The binder covered a surface of its target, a small heat shock protein (SHSP) domain-containing protein from flowering plants, made of a short, hydrophobic N-terminal helix, the strand that follows it, and a second strand from much later in the chain. The binder was a 68-residue miniprotein with two helices and three strands.

Target: MSLIRSLFATPFSTDVYGSNNEISTFANVEVDWKETPEAHVFKADLPGLKKEEVKVEIEEGRVLQISGERSVEDEEKNDKWHRMERGRGKFVRKFWLPENAKVDEVKASMENGVLTVTIPKAEEKKPEVKAIEITGA

Starting binder: PSLEEEVLEVLADPSILPSARRAARELLRLIRENGGRAPIEMNLLFDDEGPRATFTFADGKVLRLTPQ

This is the structural model for those sequences.
Amino acid sequence: MSLIRSLFATPFSTDVYGSNNEISTFANVEVDWKETPEAHVFKADLPGLKKEEVKVEIEEGRVLQISGERSVEDEEKNDKWHRMERGRGKFVRKFWLPENAKVDEVKASMENGVLTVTIPKAEEKKPEVKAIEITGA
Amino acid sequence: PSLEEEVLEVLADPSILPSARRAARELLRLIRENGGRAPIEMNLLFDDEGPRATFTFADGKVLRLTPQ
């Protein structure tokens, strides 16, 4: 069963937000996506996770998937929570990559709880600009 | 398969819950409003309260699914 099919196995409320009301409400995984002239670079903050607990995959359709699971903290019989804000559970982030991403050359590394995924870009063909000399006669 | 194809397969299943069918139709509508293109990103979380997801599209719209 695909991830999408699994998602729709439960009842949902739906909300649609417009371009002026953007904001994720899930305190989940913070990911930056930067495009440089040479590459797409993703950086994900995954504090407390080992690299063996995180998966980086390229799916058909040029989709980068970053996934993992944060363990639920142990709870004793007489514990009380006054505030619980740390991310918990299984997370999946998907990014649909543009056509210029070389998805067969992905590199991933993780250090100090930060995952870096680097995907080189295909060489862009710059328009040739000819300087036209102005001559006097 | 594309996300649109997967969503169509979900909608073809007569056994899905009405609220899940409604959510899948909304996702399909947003894909088609964006020219049939996939969203630019998806964020999914499974915890003890159930799954929740967001889909962000190139036109800036965000579809949010939260457990009932």

All structures and binding changes described here were computed, and none was checked by experiment.

In the starting model, the binder's helices gathered around target I4 and F8. Its first strand paired with target K90 to W96, and its third with target S13 to Y17. Each mutant was built on the baseline, the best design up to that point. Mutations always refer to the binder.

## Mutant 1: K61W

Binder K61, in the third strand, only grazed target Y17 and G18. With tryptophan there, predicted binding stayed about the same, and the mutation was not kept. The indole lay against target V16, Y17 and G18, and binder R64 gained a salt bridge to target D15, but the extra contact brought no evident benefit.

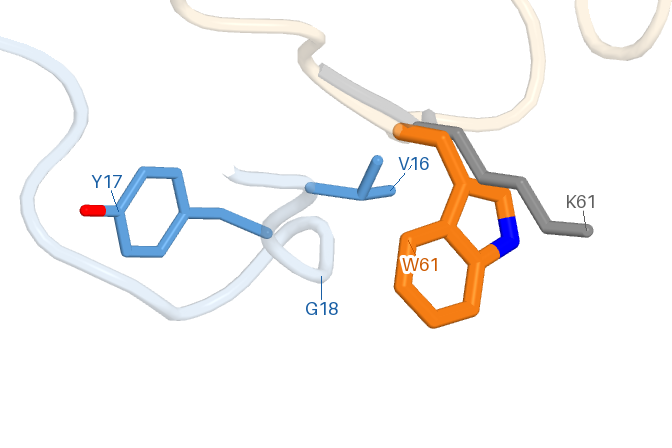
K61W beside target V16, Y17 and G18, with the old side chain gray, the new one orange and the target's residues blue. The close-ups each come from a single predicted structure, whose polar contacts are dashed; some don't hold up in repeat predictions, and the text doesn't count them.

## Mutant 2: E26T+L44E

Binder E26, in the second helix, rested on target V16. L44, in the first strand, touched target L3 and V92 and paired with the V92 backbone. The mutant was predicted to be less sticky than the baseline. T26 met target T14 instead, while E44 kept only the backbone bond. A carboxylate among hydrophobic side chains was a plausible cause, though the two mutations were not separated.

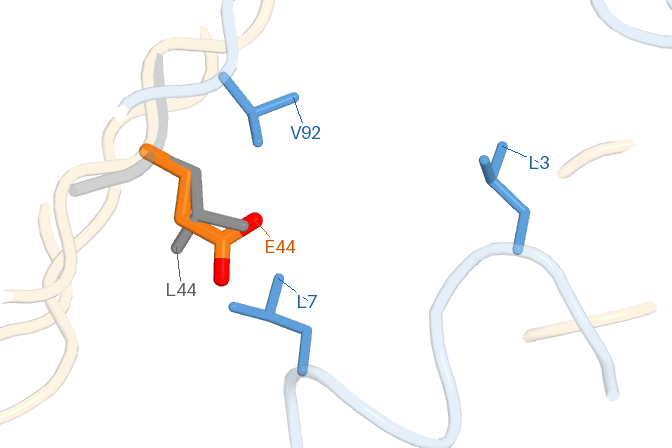
L44E with target L3, L7 and V92.

## Mutant 3: I16T+L17P+K61L

In the loop between the binder's helices, I16 had no steady contact and L17 lay on target P11; K61 skimmed target Y17 and G18. The computed interface was better, and this became the baseline. P17 sat against target A9 and T10, while T16 and L61 made only glancing contacts. Salt bridges appeared from binder E9 to target R5 and from binder R64 to target D15, though binder Q68 lost a backbone bond. Proline may have stiffened the loop, but no single mutation could be credited.

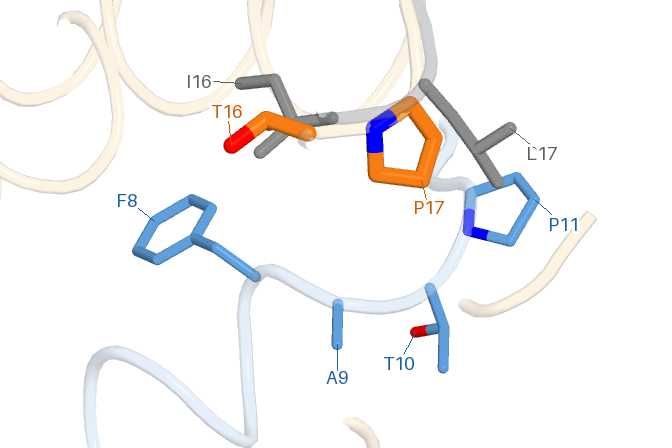
L17P and I16T with target F8, A9, T10 and P11.

## Mutant 4: D13E+A23L+P39K

Binder D13 formed a salt bridge with target R5, A23 in the second helix brushed target F8 and T14, and P39 lay on target W96. Together the mutations greatly weakened predicted binding, leaving no reliable model of the complex. Leucine may have crowded the space beside target F8, or lysine may have replaced proline poorly against the tryptophan.

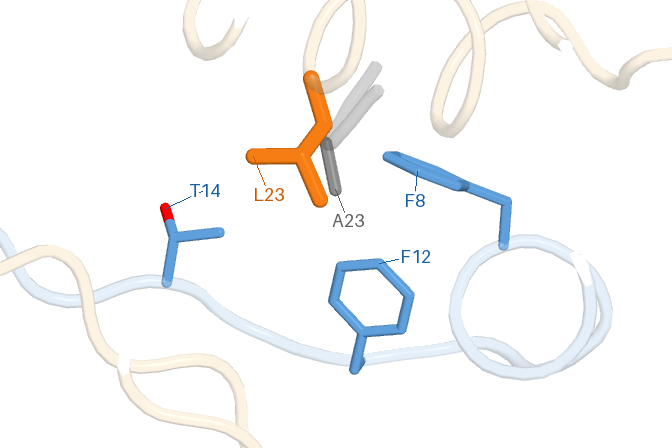
A23L with target F8, F12 and T14.

## Mutant 5: L65E

Binder L65, in the third strand, nestled among target F8, F12 and T14. By the model's reckoning, the glutamate variant was a far weaker binder, and it could not be placed with confidence. Burying a charge between two phenylalanines would cost both hydration and hydrophobic packing, which probably explained the loss.

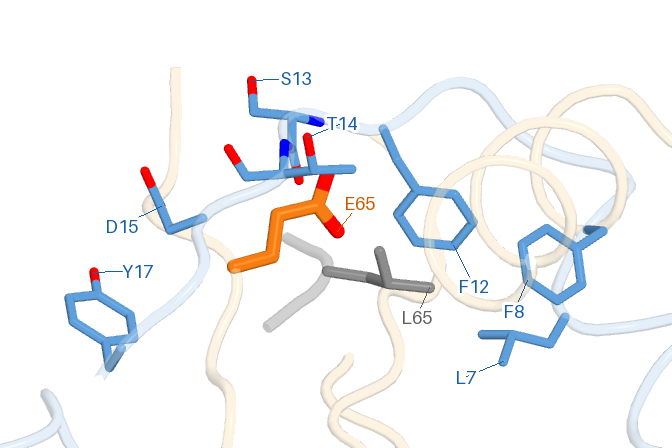
L65E laid onto the baseline's pose, with target L7, F8, F12, T14 and D15 among the residues drawn.

## Mutant 6: L3W+L63F

Binder L3, in the first helix, touched target I4 and W96, and L63, in the third strand, lightly met target T14 to V16. Relative to the baseline, predicted binding deteriorated sharply. W3 kept the same partners and F63 pressed on target T14 and V16, but binder P51 lost target L7 and binder V62 lost target I23. The larger rings may have displaced neighboring packing.

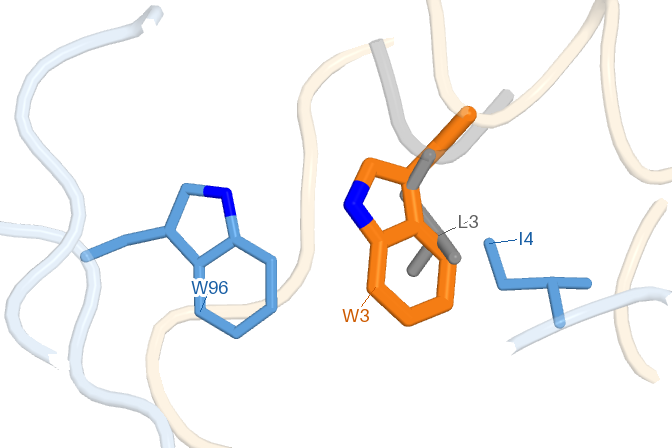
L3W with target I4 and W96.

## Mutant 7: P1H+E9Y+E41F

Binder P1 lay just within reach of target E60. E9, in the first helix, formed a salt bridge with target R5; E41, in the first strand, formed one with target R93 and touched target F95. The mutant came out less sticky in the prediction. H1 made little contact, and Y9 and F41 leaned on target R5 and F95 without the charge pairing. Binder D13 also lost its bridge to R5, though binder E6 gained one. The net loss of salt bridges may have contributed.

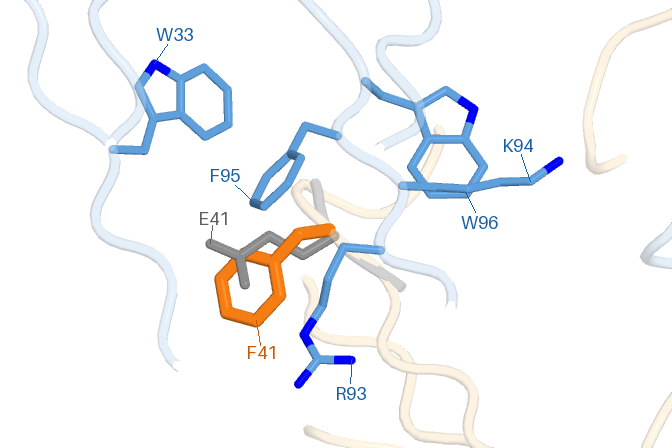
E41F with target W33 and R93 to W96.

## Mutant 8: R52Y

Binder R52, in the second strand, lay against target F26. With tyrosine, the computed interface was far worse than the baseline's. Y52 still touched F26, so the contacts did not explain the drop. Arginine's flexibility or its cation–π attraction to the ring may have mattered.

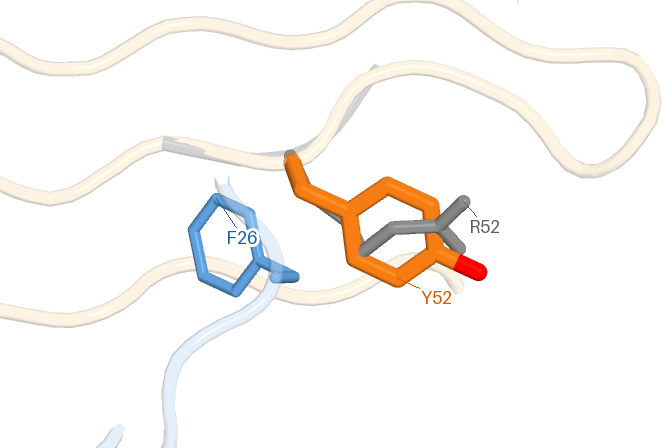
R52Y with target F26.

## Mutant 9: L45Y+G60Y

Binder L45, in the first strand, touched target F26, and G60, in the third, made a backbone hydrogen bond with target S19. The pair was predicted to weaken binding severely, and no convincing complex emerged. Glycine allows backbone angles that tyrosine disfavors, so G60Y was a reasonable suspect, but L45Y could not be cleared.

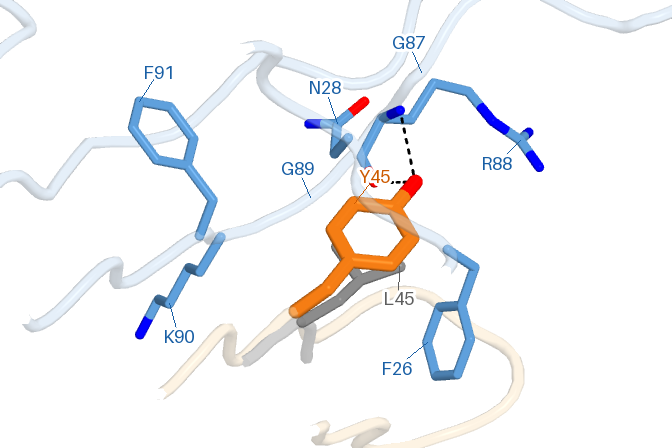
L45Y with target F26, N28 and G87 to F91.

## Mutant 10: L44A

Besides its backbone bond to target V92, binder L44 touched the side chains of target L3, L7 and V92. The model rated the alanine variant a stronger binder, and it became the baseline. A44 kept only the backbone bond, while binder L45 reached target F91, binder L65 reached target L7, and binder F46 lost its packing on target K90. Leucine had perhaps overfilled the site. Alanine would relieve that without bringing in a charge, as L44E had.

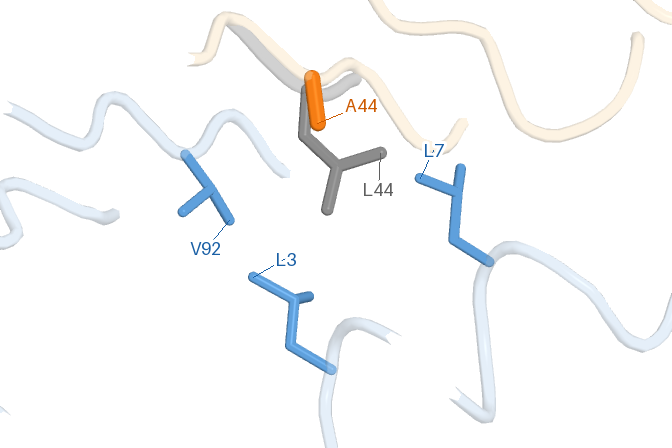
L44A with target L3, L7 and V92.

## Mutant 11: E41S+L45F

Binder E41 paired with target R93 and touched target F95, while L45 now lay on target N28 and F91. Predicted binding improved, and both mutations were carried forward. S41 gave up the salt bridge but stayed against F95. F45 spread across target R88, G89, K90 and F91, and binder F46 regained target K90. A flat ring should suit the shallow surface around a glycine, although serine may have shared in the gain. The result also pointed suspicion in mutant 9 toward G60Y or the tyrosine hydroxyl at 45.

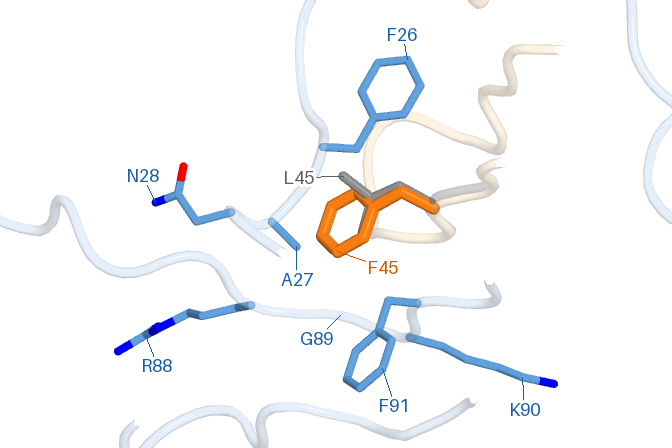
L45F with target F26 to N28 and R88 to F91.

## Mutant 12: L30F+V62L+R64F

Binder L30, in the second helix, grazed target V16. In the third strand, V62 and R64 both touched target Y17 and made backbone bonds to target Y17 and D15 respectively; R64 also formed a salt bridge with D15. The mutant was computed to be far less sticky, with no dependable bound arrangement. Added bulk may have disrupted the strand pairing, but the responsible mutation was unclear.

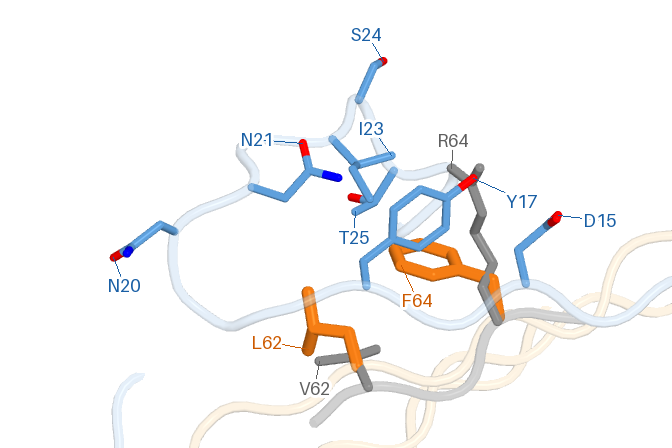
R64F and V62L with target D15, Y17, N20, N21 and I23 to T25.

## Mutant 13: E26L

Binder E26 still rested on target V16. The predicted interface with leucine was about equal to the baseline's, so glutamate stayed. L26 only brushed target T14 and V16, and contacts elsewhere came and went. The position seemed too peripheral to reward a hydrophobic side chain.

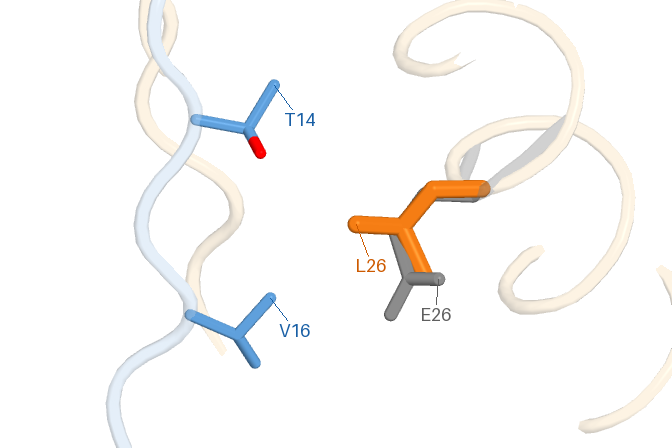
E26L with target T14 and V16.

## Mutant 14: P17A+S41D+G60F

Binder P17 covered target A9 to P11, S41 touched target F95, and G60 bonded to the backbone of target S19. These mutations greatly weakened predicted binding, and the model found no trustworthy placement. Once again an aromatic residue had replaced G60 in a mutant with this outcome, although losing the proline or adding aspartate beside target F95 could also have hurt.

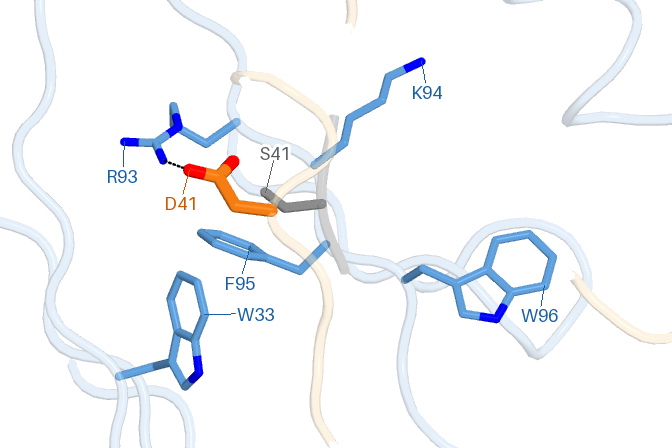
S41D with target W33 and R93 to W96.

## Mutant 15: E26N+L27I+V62T

Binder E26 touched target V16, its neighbor L27 touched target F8, and V62 both paired with and leaned on target Y17. The model judged this a much weaker binder. N26 had no lasting contact, I27 stayed on F8, and T62 kept the backbone bond but packed against target I23 instead. Binder E9 lost its salt bridge, and binder P17 lost target A9 and T10. A β-branched residue in the helix or a polar one at 62 may have unsettled the fit.

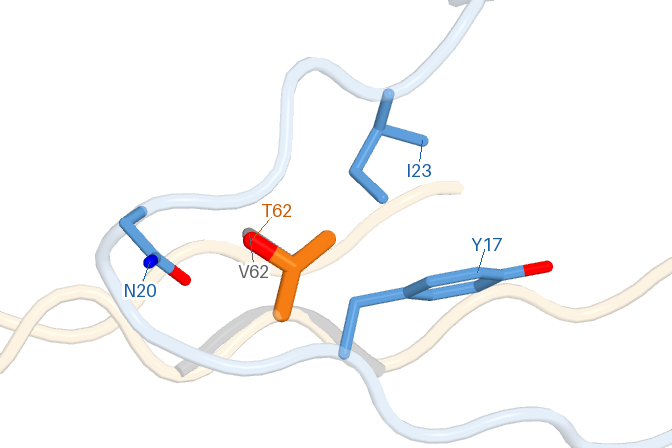
V62T with target Y17, N20 and I23.

## Mutant 16: A44L+V62E

Binder A44 made only its backbone bond to target V92, and V62 held target Y17 through backbone and side chain. Predicted binding fell far below the baseline. L44 recovered its old contacts, but E62 lost steady contact altogether, and binder A23, T54 and F55 lost packing. Restoring leucine undid an earlier gain, and glutamate probably added to the cost by loosening the third strand's pairing.

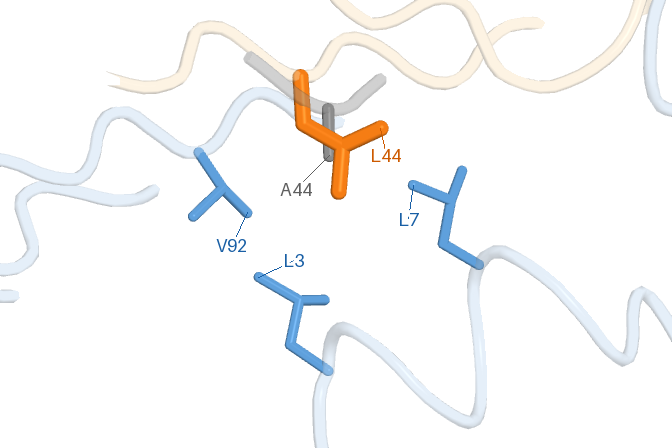
A44L with target L3, L7 and V92.

## Mutant 17: R64L

Binder R64 held target D15 by a backbone bond and a salt bridge, and lay on target Y17. Leucine left the binder about as sticky in the prediction and was not adopted. L64 kept the backbone bond and the Y17 contact, although binder V62 no longer packed on that tyrosine. The salt bridge was apparently dispensable.

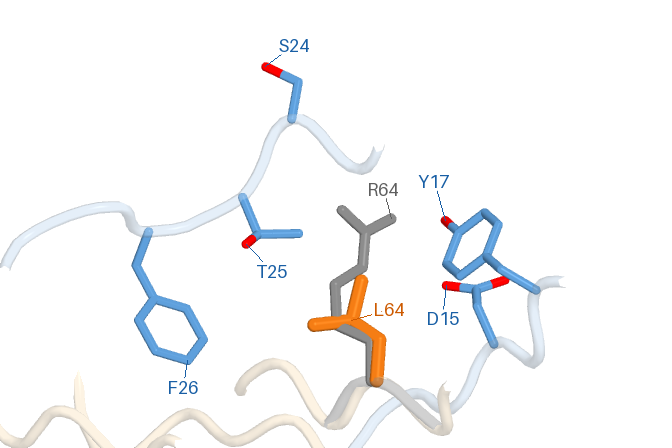
R64L with target D15, Y17 and S24 to F26.

## Mutant 18: E26V

Binder E26 lay against target V16. With valine, the computed interface was roughly level with the baseline, which stood. V26 hardly reached V16, and a few contacts elsewhere faded, including the backbone bond from binder G60. Two neutral substitutions suggested that the losses in mutants 2 and 15 came mainly from the accompanying mutations.

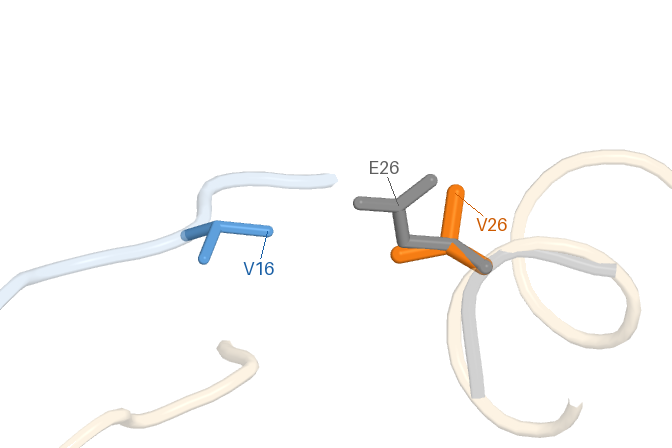
E26V with target V16.

## Mutant 19: D13E+N43S

Binder D13 formed a salt bridge with target R5, and N43, in the first strand, touched target R93. The pair left predicted binding essentially unchanged and was not kept. E13 preserved the bridge and S43 touched target T25 and R93, while binder R64 lost its own salt bridge. This made A23L or P39K the likelier cause of the loss in mutant 4.

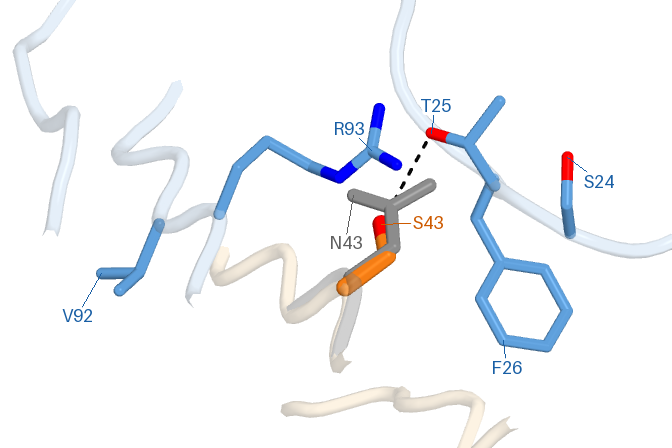
N43S with target S24 to F26, V92 and R93.

## The final design

The best design was mutant 11, carrying I16T+L17P+E41S+L44A+L45F+K61L. It was predicted to bind far better than the starting design, with a confidently modelled interface.

Final binder: PSLEEEVLEVLADPSTPPSARRAARELLRLIRENGGRAPISMNAFFDDEGPRATFTFADGLVLRLTPQ

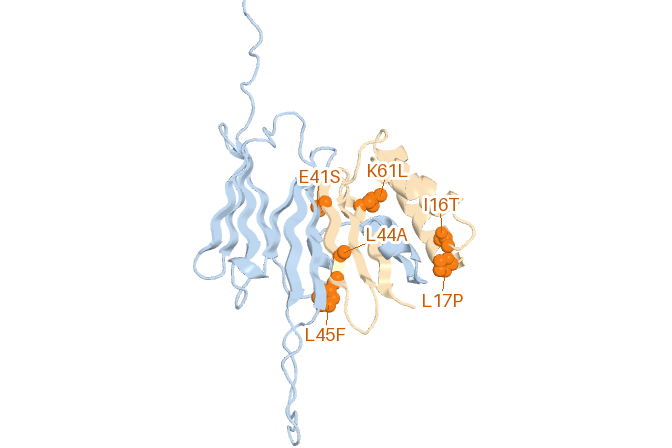
The final complex, with the target pale blue, the binder pale orange and side chains that differ from the start as orange spheres.

## What this target wants

The predictions favored a binder that paired with both target strands, through binder positions 40 to 46 and 60 to 66, and enclosed the target's helix with nonpolar side chains. Binder V10, A20, A23, A24, L27 and L65 surrounded target F8, while binder L3, P39 and M42 met target W96. Acidic residues at binder 9 and 13 complemented target R5.

Single mutations gave the firmest guidance: leucine over glutamate at binder 65, arginine over tyrosine at 52, and alanine over leucine at 44. Combined mutations supported, less certainly, proline at 17, phenylalanine at 45, glycine at 60 and valine at 62. Positions 26, 61 and 64 tolerated some substitution, and the salt bridges from 41 and 64 were not essential.

The predictions argued against charges in the hydrophobic contacts, extra bulk where packing was already close, and changes that loosened the strand pairing. More contact did not reliably mean better predicted binding, and the one gain traceable to a single mutation came from a smaller side chain.